Scientist: An arginine stands out on a helix of our target, a RelE/ParE family toxin from a betaproteobacterial type II toxin-antitoxin system, beside a hydrophobic patch where an 80-residue minibinder sits.

The target sequence is: MPRLIVTERAVEGLERCRRFLSRKAPEAARRAAQIISQQLLHLEKTPAIGRPVDGPPELRELVIPFGDSGYVALYLHDTNDDTVYVLAFRHQHEAGY

The starting binder is: MSREEKIEEIKELLEDPEFRKENPAAYIFFTFLVEIIEGSSSPETDKEIKKLIKFIKKNFKSPDPLFIKILELLEEIAKE

Colleague: That is target Arg18, which meets binder Thr31, Phe32 and Glu35. The binder's third and fourth helices form most of the interface. All structures and outcomes here are computed, not measured, and real binding may differ.

Scientist: Is the binder substitution p.Glu48Met predicted to be favourable or unfavourable?

Colleague: Neither; it looks neutral. On the fourth helix, Glu48 hydrogen-bonds to target Gln34 and Gln38. Methionine packs against both instead, and binder Leu52 gains contact with target Leu41, apparently an even trade. The starting design remains our baseline.

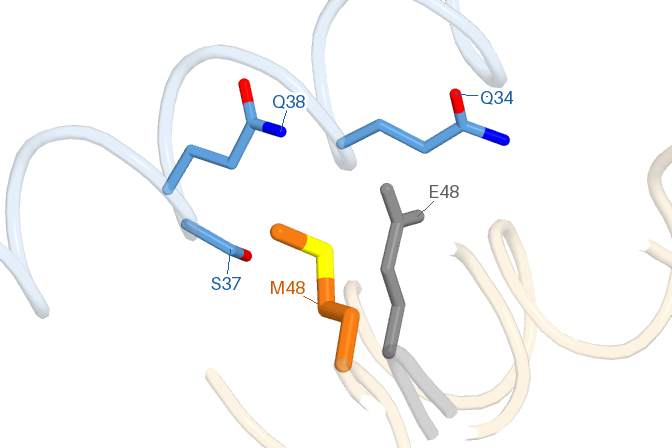
Substitution p.Glu48Met beside target Gln34, Ser37 and Gln38, with the old side chain gray, the new one orange and target residues blue. Each close-up shows one of several predicted models, with close polar atoms joined by dashes; the text follows the consensus of the predictions, so the two can differ.

Scientist: Would p.Ala25Lys leave predicted binding unaffected?

Colleague: No, it would drop sharply. Ala25, on the third helix, only grazes target Val6 and Val11, and with lysine the binder cannot be placed reliably. A long, charged side chain probably does not fit beside those valines.

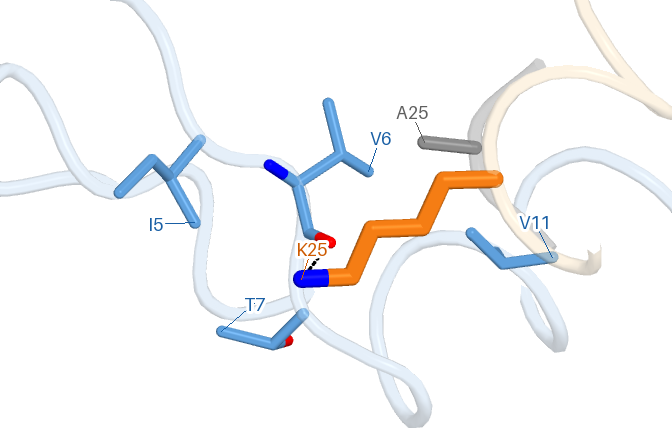
Substitution p.Ala25Lys near target Val6 and Val11.

Scientist: True or false: p.Ile36Asn strengthens predicted binding.

Colleague: False; it is expected to get much weaker. Ile36, on the third helix, rests against target Ala33 and Gln34, whereas asparagine leaves the binding arrangement uncertain. A polar amide seems a poor replacement for that hydrophobic packing.

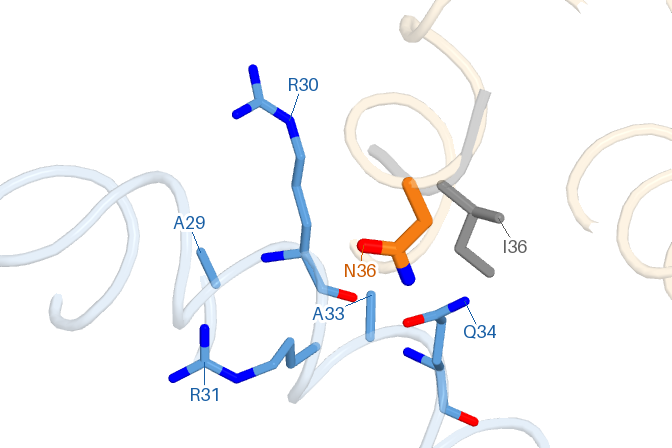
Substitution p.Ile36Asn, laid onto the earlier design's pose, near target Ala33 and Gln34.

Scientist: Would you expect p.Phe55Arg to destabilise the complex?

Colleague: Yes, it is likely destabilised. Phe55, on the fourth helix, lies across target Leu4, Leu41 and Glu44. Arginine keeps only Leu41, adding a hydrogen bond to its backbone. The binder shifts, its Phe29 leaves target Val6, and its Lys58 loses target Pro2 and Glu44. The ring may help seat this helix.

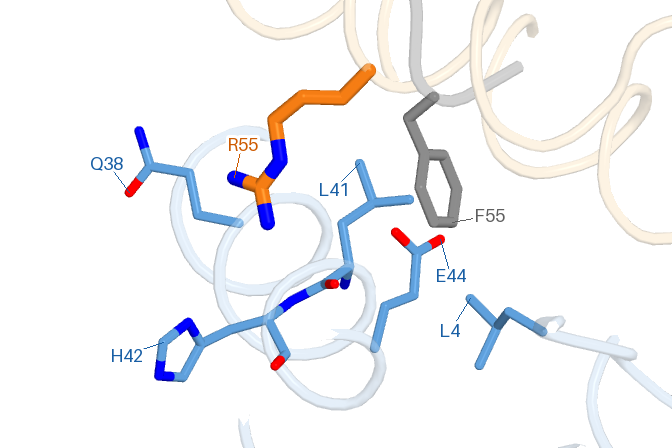
Substitution p.Phe55Arg with target Leu4, Leu41 and Glu44.

Scientist: Does p.Lys58Val weaken or strengthen the modelled association?

Colleague: It is predicted to weaken it greatly. Lys58, late in the fourth helix, hydrogen-bonds to the backbone of target Pro2 and forms a salt bridge with target Glu44. Valine has neither the reach nor the charge, and finds no lasting partner. Binder Leu52 gains target Leu41, but binder Phe32 and Phe60 lose target Arg18 and Val6, respectively.

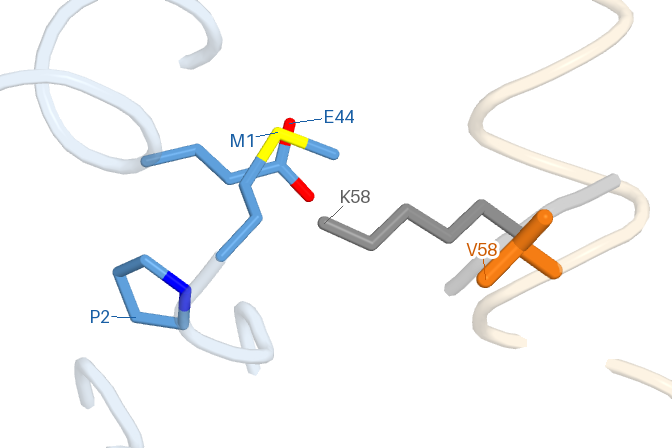
Substitution p.Lys58Val with target Met1, Pro2 and Glu44.

Scientist: Does p.Ile36Val look favourable or unfavourable?

Colleague: Strongly unfavourable, by prediction. Isoleucine's packing against target Ala33 and Gln34 gives way to an uncertain placement of the binder. Valine is only one carbon smaller, so reach may matter here as well as hydrophobicity.

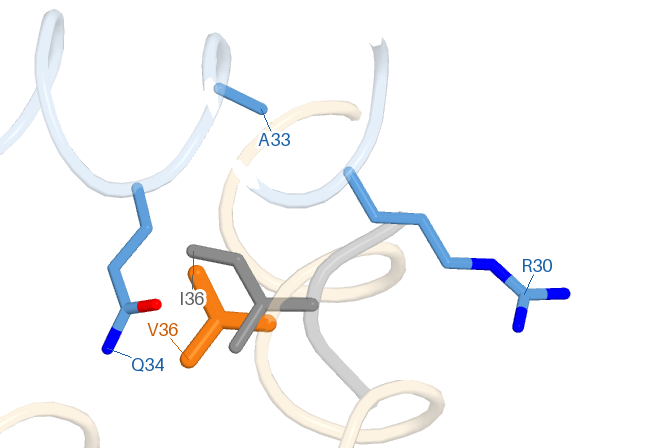
Substitution p.Ile36Val near target Arg30, Ala33 and Gln34.

Scientist: Is it true that p.Glu48Leu would leave predicted binding unaffected?

Colleague: No, it is expected to rise greatly, and this design becomes the baseline. Leucine replaces the hydrogen bonds to target Gln34 and Gln38 with packing, while binder Glu35 gains target Arg30 and binder Leu52 gains target Leu41. Methionine touches the same glutamines without benefit, so leucine's branched, less flexible shape may be the difference.

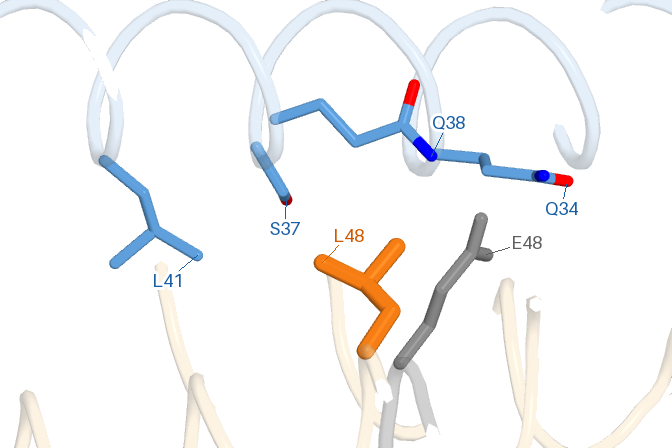
Substitution p.Glu48Leu with target Gln34, Gln38 and Leu41.

Scientist: True or false: on this baseline, p.Ile36Val strengthens predicted binding.

Colleague: False; modelled binding gets weaker. This time valine holds the same partners as isoleucine, target Ala33 and Gln34, perhaps less snugly. Binder Leu48 seems to cushion the loss without removing it.

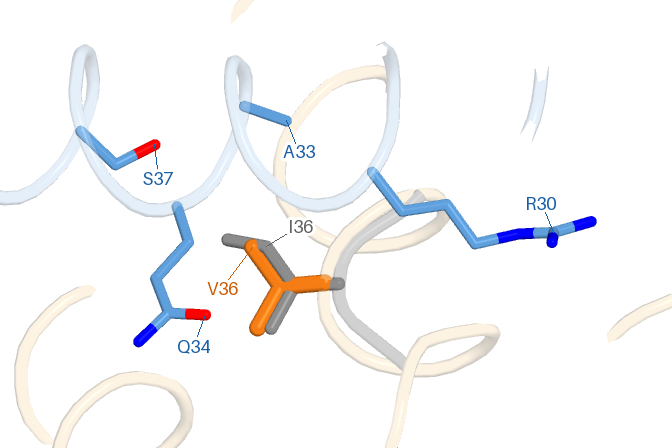
Substitution p.Ile36Val beside target Ala33, Gln34 and Ser37.

Scientist: Would you expect p.Leu48Ala to destabilise the complex?

Colleague: Yes, the predicted loss is large. Alanine still touches target Gln34 but no longer Gln38. Binder Phe32 also loses target Arg18, and binder Lys58 its hydrogen bond to target Pro2. A methyl group is probably too small to span both glutamines.

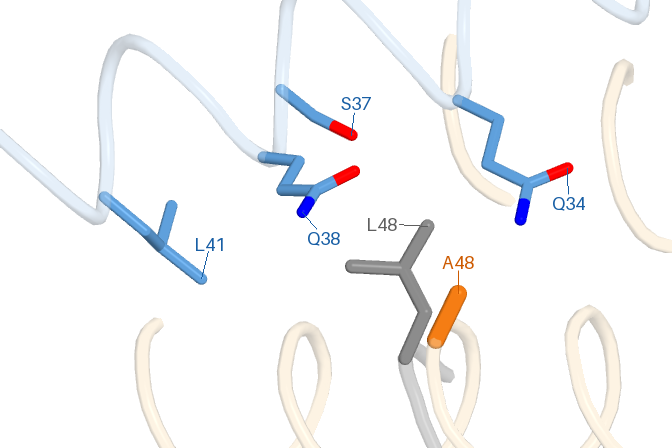
Substitution p.Leu48Ala with target Gln34 and Gln38.

Scientist: Does p.Arg20Pro weaken or strengthen the computed association?

Colleague: It is expected to weaken it severely. Arg20, on the second helix, sits near the like charge of target Arg19, while proline makes no persistent contact. Any relief from repulsion is probably outweighed by proline disturbing the helix, though the contacts alone do not show that.

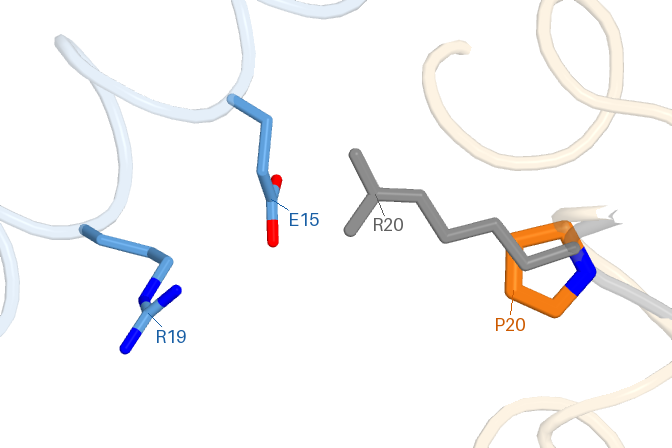
Substitution p.Arg20Pro near target Glu15 and Arg19.

Scientist: Is p.Phe55Gln favourable or unfavourable in the predictions?

Colleague: Very unfavourable. Glutamine keeps target Leu41 but gives up Leu4 and Glu44. Binder Arg20, Ala25 and Tyr27 pick up contacts, while binder Phe29, Leu52 and Lys58 shed some. As with arginine, a flexible polar side chain seems unable to cover the target's leucines as the ring does.

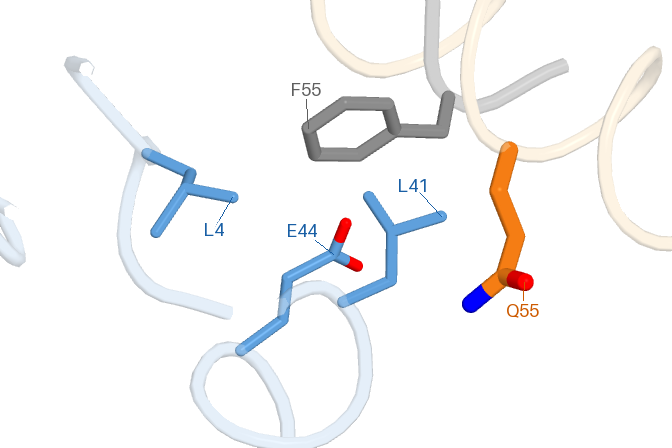
Substitution p.Phe55Gln with target Leu4, Leu41 and Glu44.

Scientist: Would modelled binding be unaffected by p.Asn59Glu?

Colleague: No, it is predicted to drop. Asn59, ending the fourth helix, hydrogen-bonds to target Glu44 and the backbone of target Leu4. Glutamate loses both bonds and forms a salt bridge with target Arg3, but brings negative charge near Glu44. Binder Lys58 also loses target Pro2. A neutral amide, able to donate hydrogen bonds, probably suits this spot better.

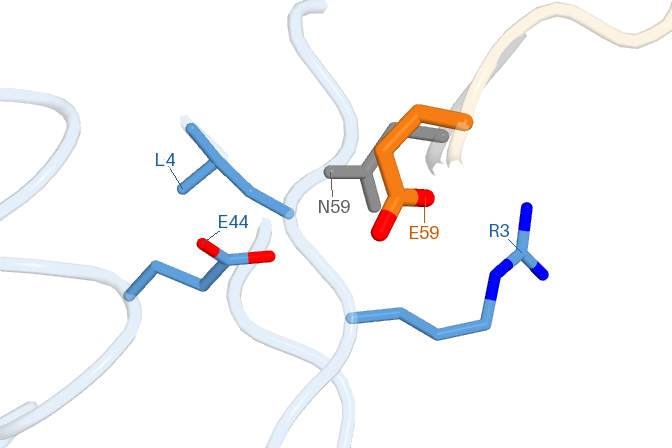
Substitution p.Asn59Glu with target Arg3, Leu4 and Glu44.

Scientist: True or false: p.Phe29Tyr improves predicted binding.

Colleague: False; it is computed to be far weaker. Phe29, on the third helix, nestles against target Val6 and Leu40, and tyrosine yields no trustworthy arrangement. Its hydroxyl would presumably be buried among nonpolar groups without a partner.

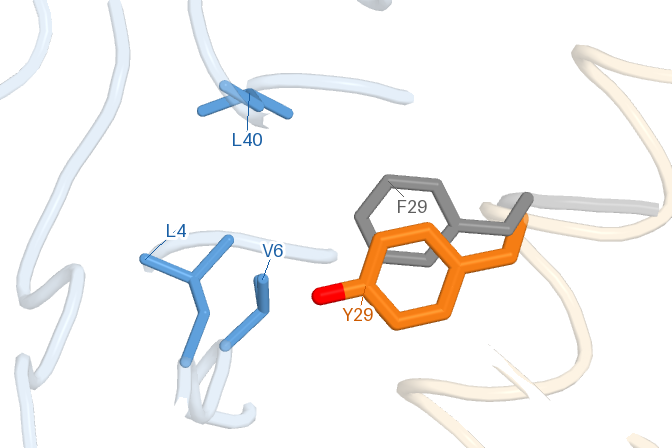
Substitution p.Phe29Tyr near target Leu4, Val6 and Leu40.

Scientist: Would you expect p.Leu52Arg to destabilise the complex?

Colleague: Yes, that is the prediction. Leu52, on the fourth helix, packs against target Ser37 and Leu41. Arginine keeps Leu41 and hydrogen-bonds to Ser37. Binder Arg20 and Ala25 gain contacts, but binder Phe29, Leu48 and Phe55 lose target Val6, Gln38 and Leu4, respectively. The longer, charged side chain may unsettle the surrounding packing.

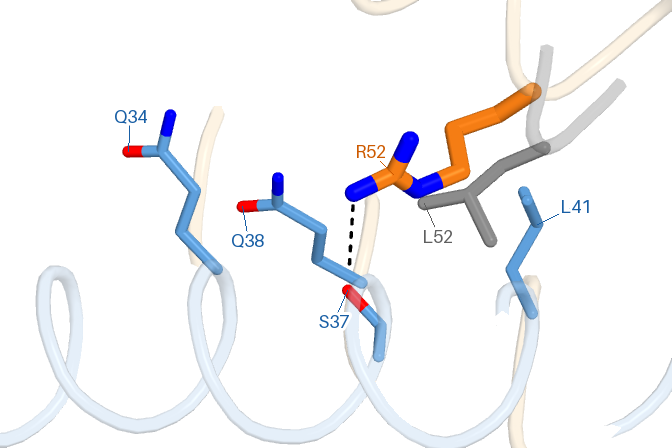
Substitution p.Leu52Arg with target Ser37 and Leu41.

Scientist: Does p.Glu35Asp weaken or strengthen the modelled association?

Colleague: It is predicted to strengthen it, and joins Leu48 in the baseline. On the third helix, aspartate retains glutamate's salt bridge with target Arg18 and contact with target Arg30, and adds packing against target Ala33. Binder Arg20 also gains a salt bridge with target Glu8. The shorter acid may allow a closer fit while preserving the charge pair.

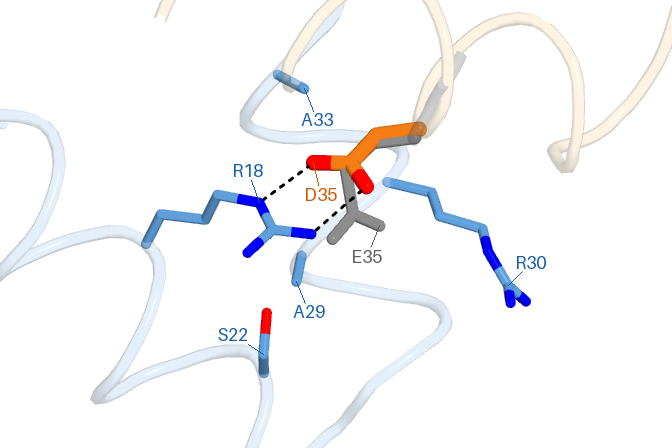
Substitution p.Glu35Asp with target Arg18, Arg30 and Ala33.

Scientist: Is p.Leu48Tyr expected to be favourable or unfavourable?

Colleague: Unfavourable, as modelled. Tyrosine keeps the packing against target Gln34 and Gln38 and adds hydrogen bonds to target Ser37 and the Gln38 backbone. Binder Ala25 and Tyr27 gain interactions too. However, binder Arg20 and Phe29 lose packing against target Glu15 and Val6, and binder Glu38 loses a salt bridge with target Arg30. Accommodating the ring may cost more than its bonds return.

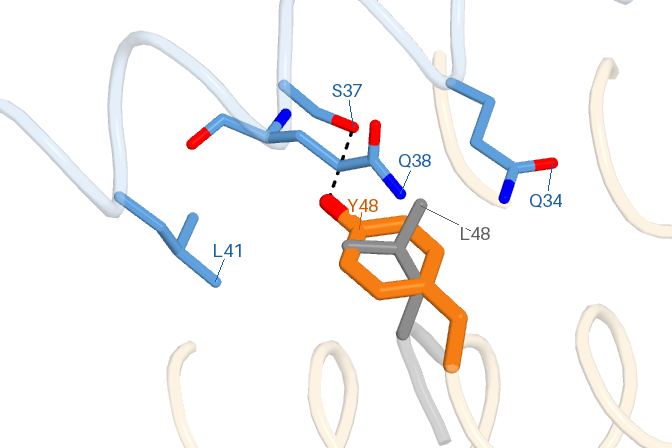
Substitution p.Leu48Tyr with target Gln34, Ser37 and Gln38.

Scientist: Is it true that p.Tyr27Phe would leave predicted binding unaffected?

Colleague: Yes, essentially, so the baseline keeps tyrosine. Either ring on the third helix lies against target Glu15, suggesting the hydroxyl adds little. Binder Glu38 loses its salt bridge with target Arg30 at no evident cost.

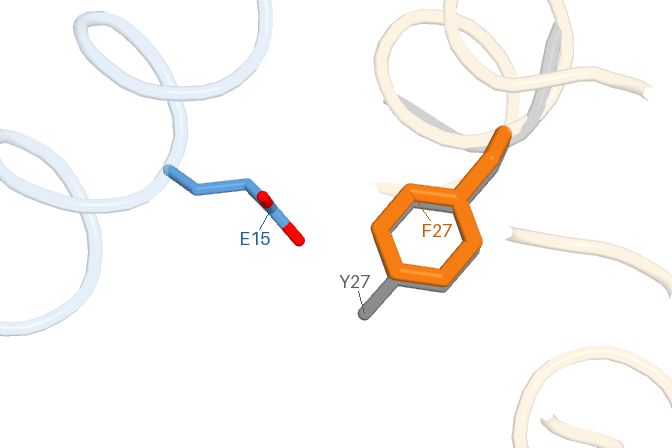
Substitution p.Tyr27Phe beside target Glu15.

Scientist: Which design comes out best overall?

Colleague: The p.Glu35Asp/p.Glu48Leu design, which has a confidently modelled interface and is predicted to bind far better than the start.

Its sequence is: MSREEKIEEIKELLEDPEFRKENPAAYIFFTFLVDIIEGSSSPETDKLIKKLIKFIKKNFKSPDPLFIKILELLEEIAKE

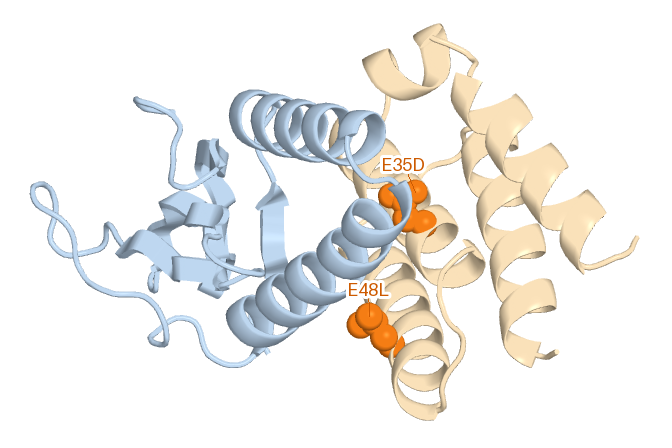
The final complex, with the target pale blue, the binder pale orange and the side chains of p.Glu35Asp/p.Glu48Leu as orange spheres.

Scientist: What does this target want from a binder?

Colleague: The predictions favour a closely fitted hydrophobic core: binder Phe29 against target Val6 and Leu40, Ile36 against target Ala33 and Gln34, and Leu52 and Phe55 around target Leu41. At binder position 48, leucine suits the target's glutamines better than glutamate, methionine, alanine or tyrosine. Binder Ile28 and Phe32 also cover target Leu14, though no substitution tests them.

Around that core, they favour a short acid at binder position 35 for target Arg18, and binder Lys58 and Asn59 for target Glu44 and the nearby backbone. Binder position 25 does better small, while 27 accepts tyrosine or phenylalanine. They argue against shortening core side chains or making them polar, placing an acid beside target Glu44, and putting proline at binder position 20.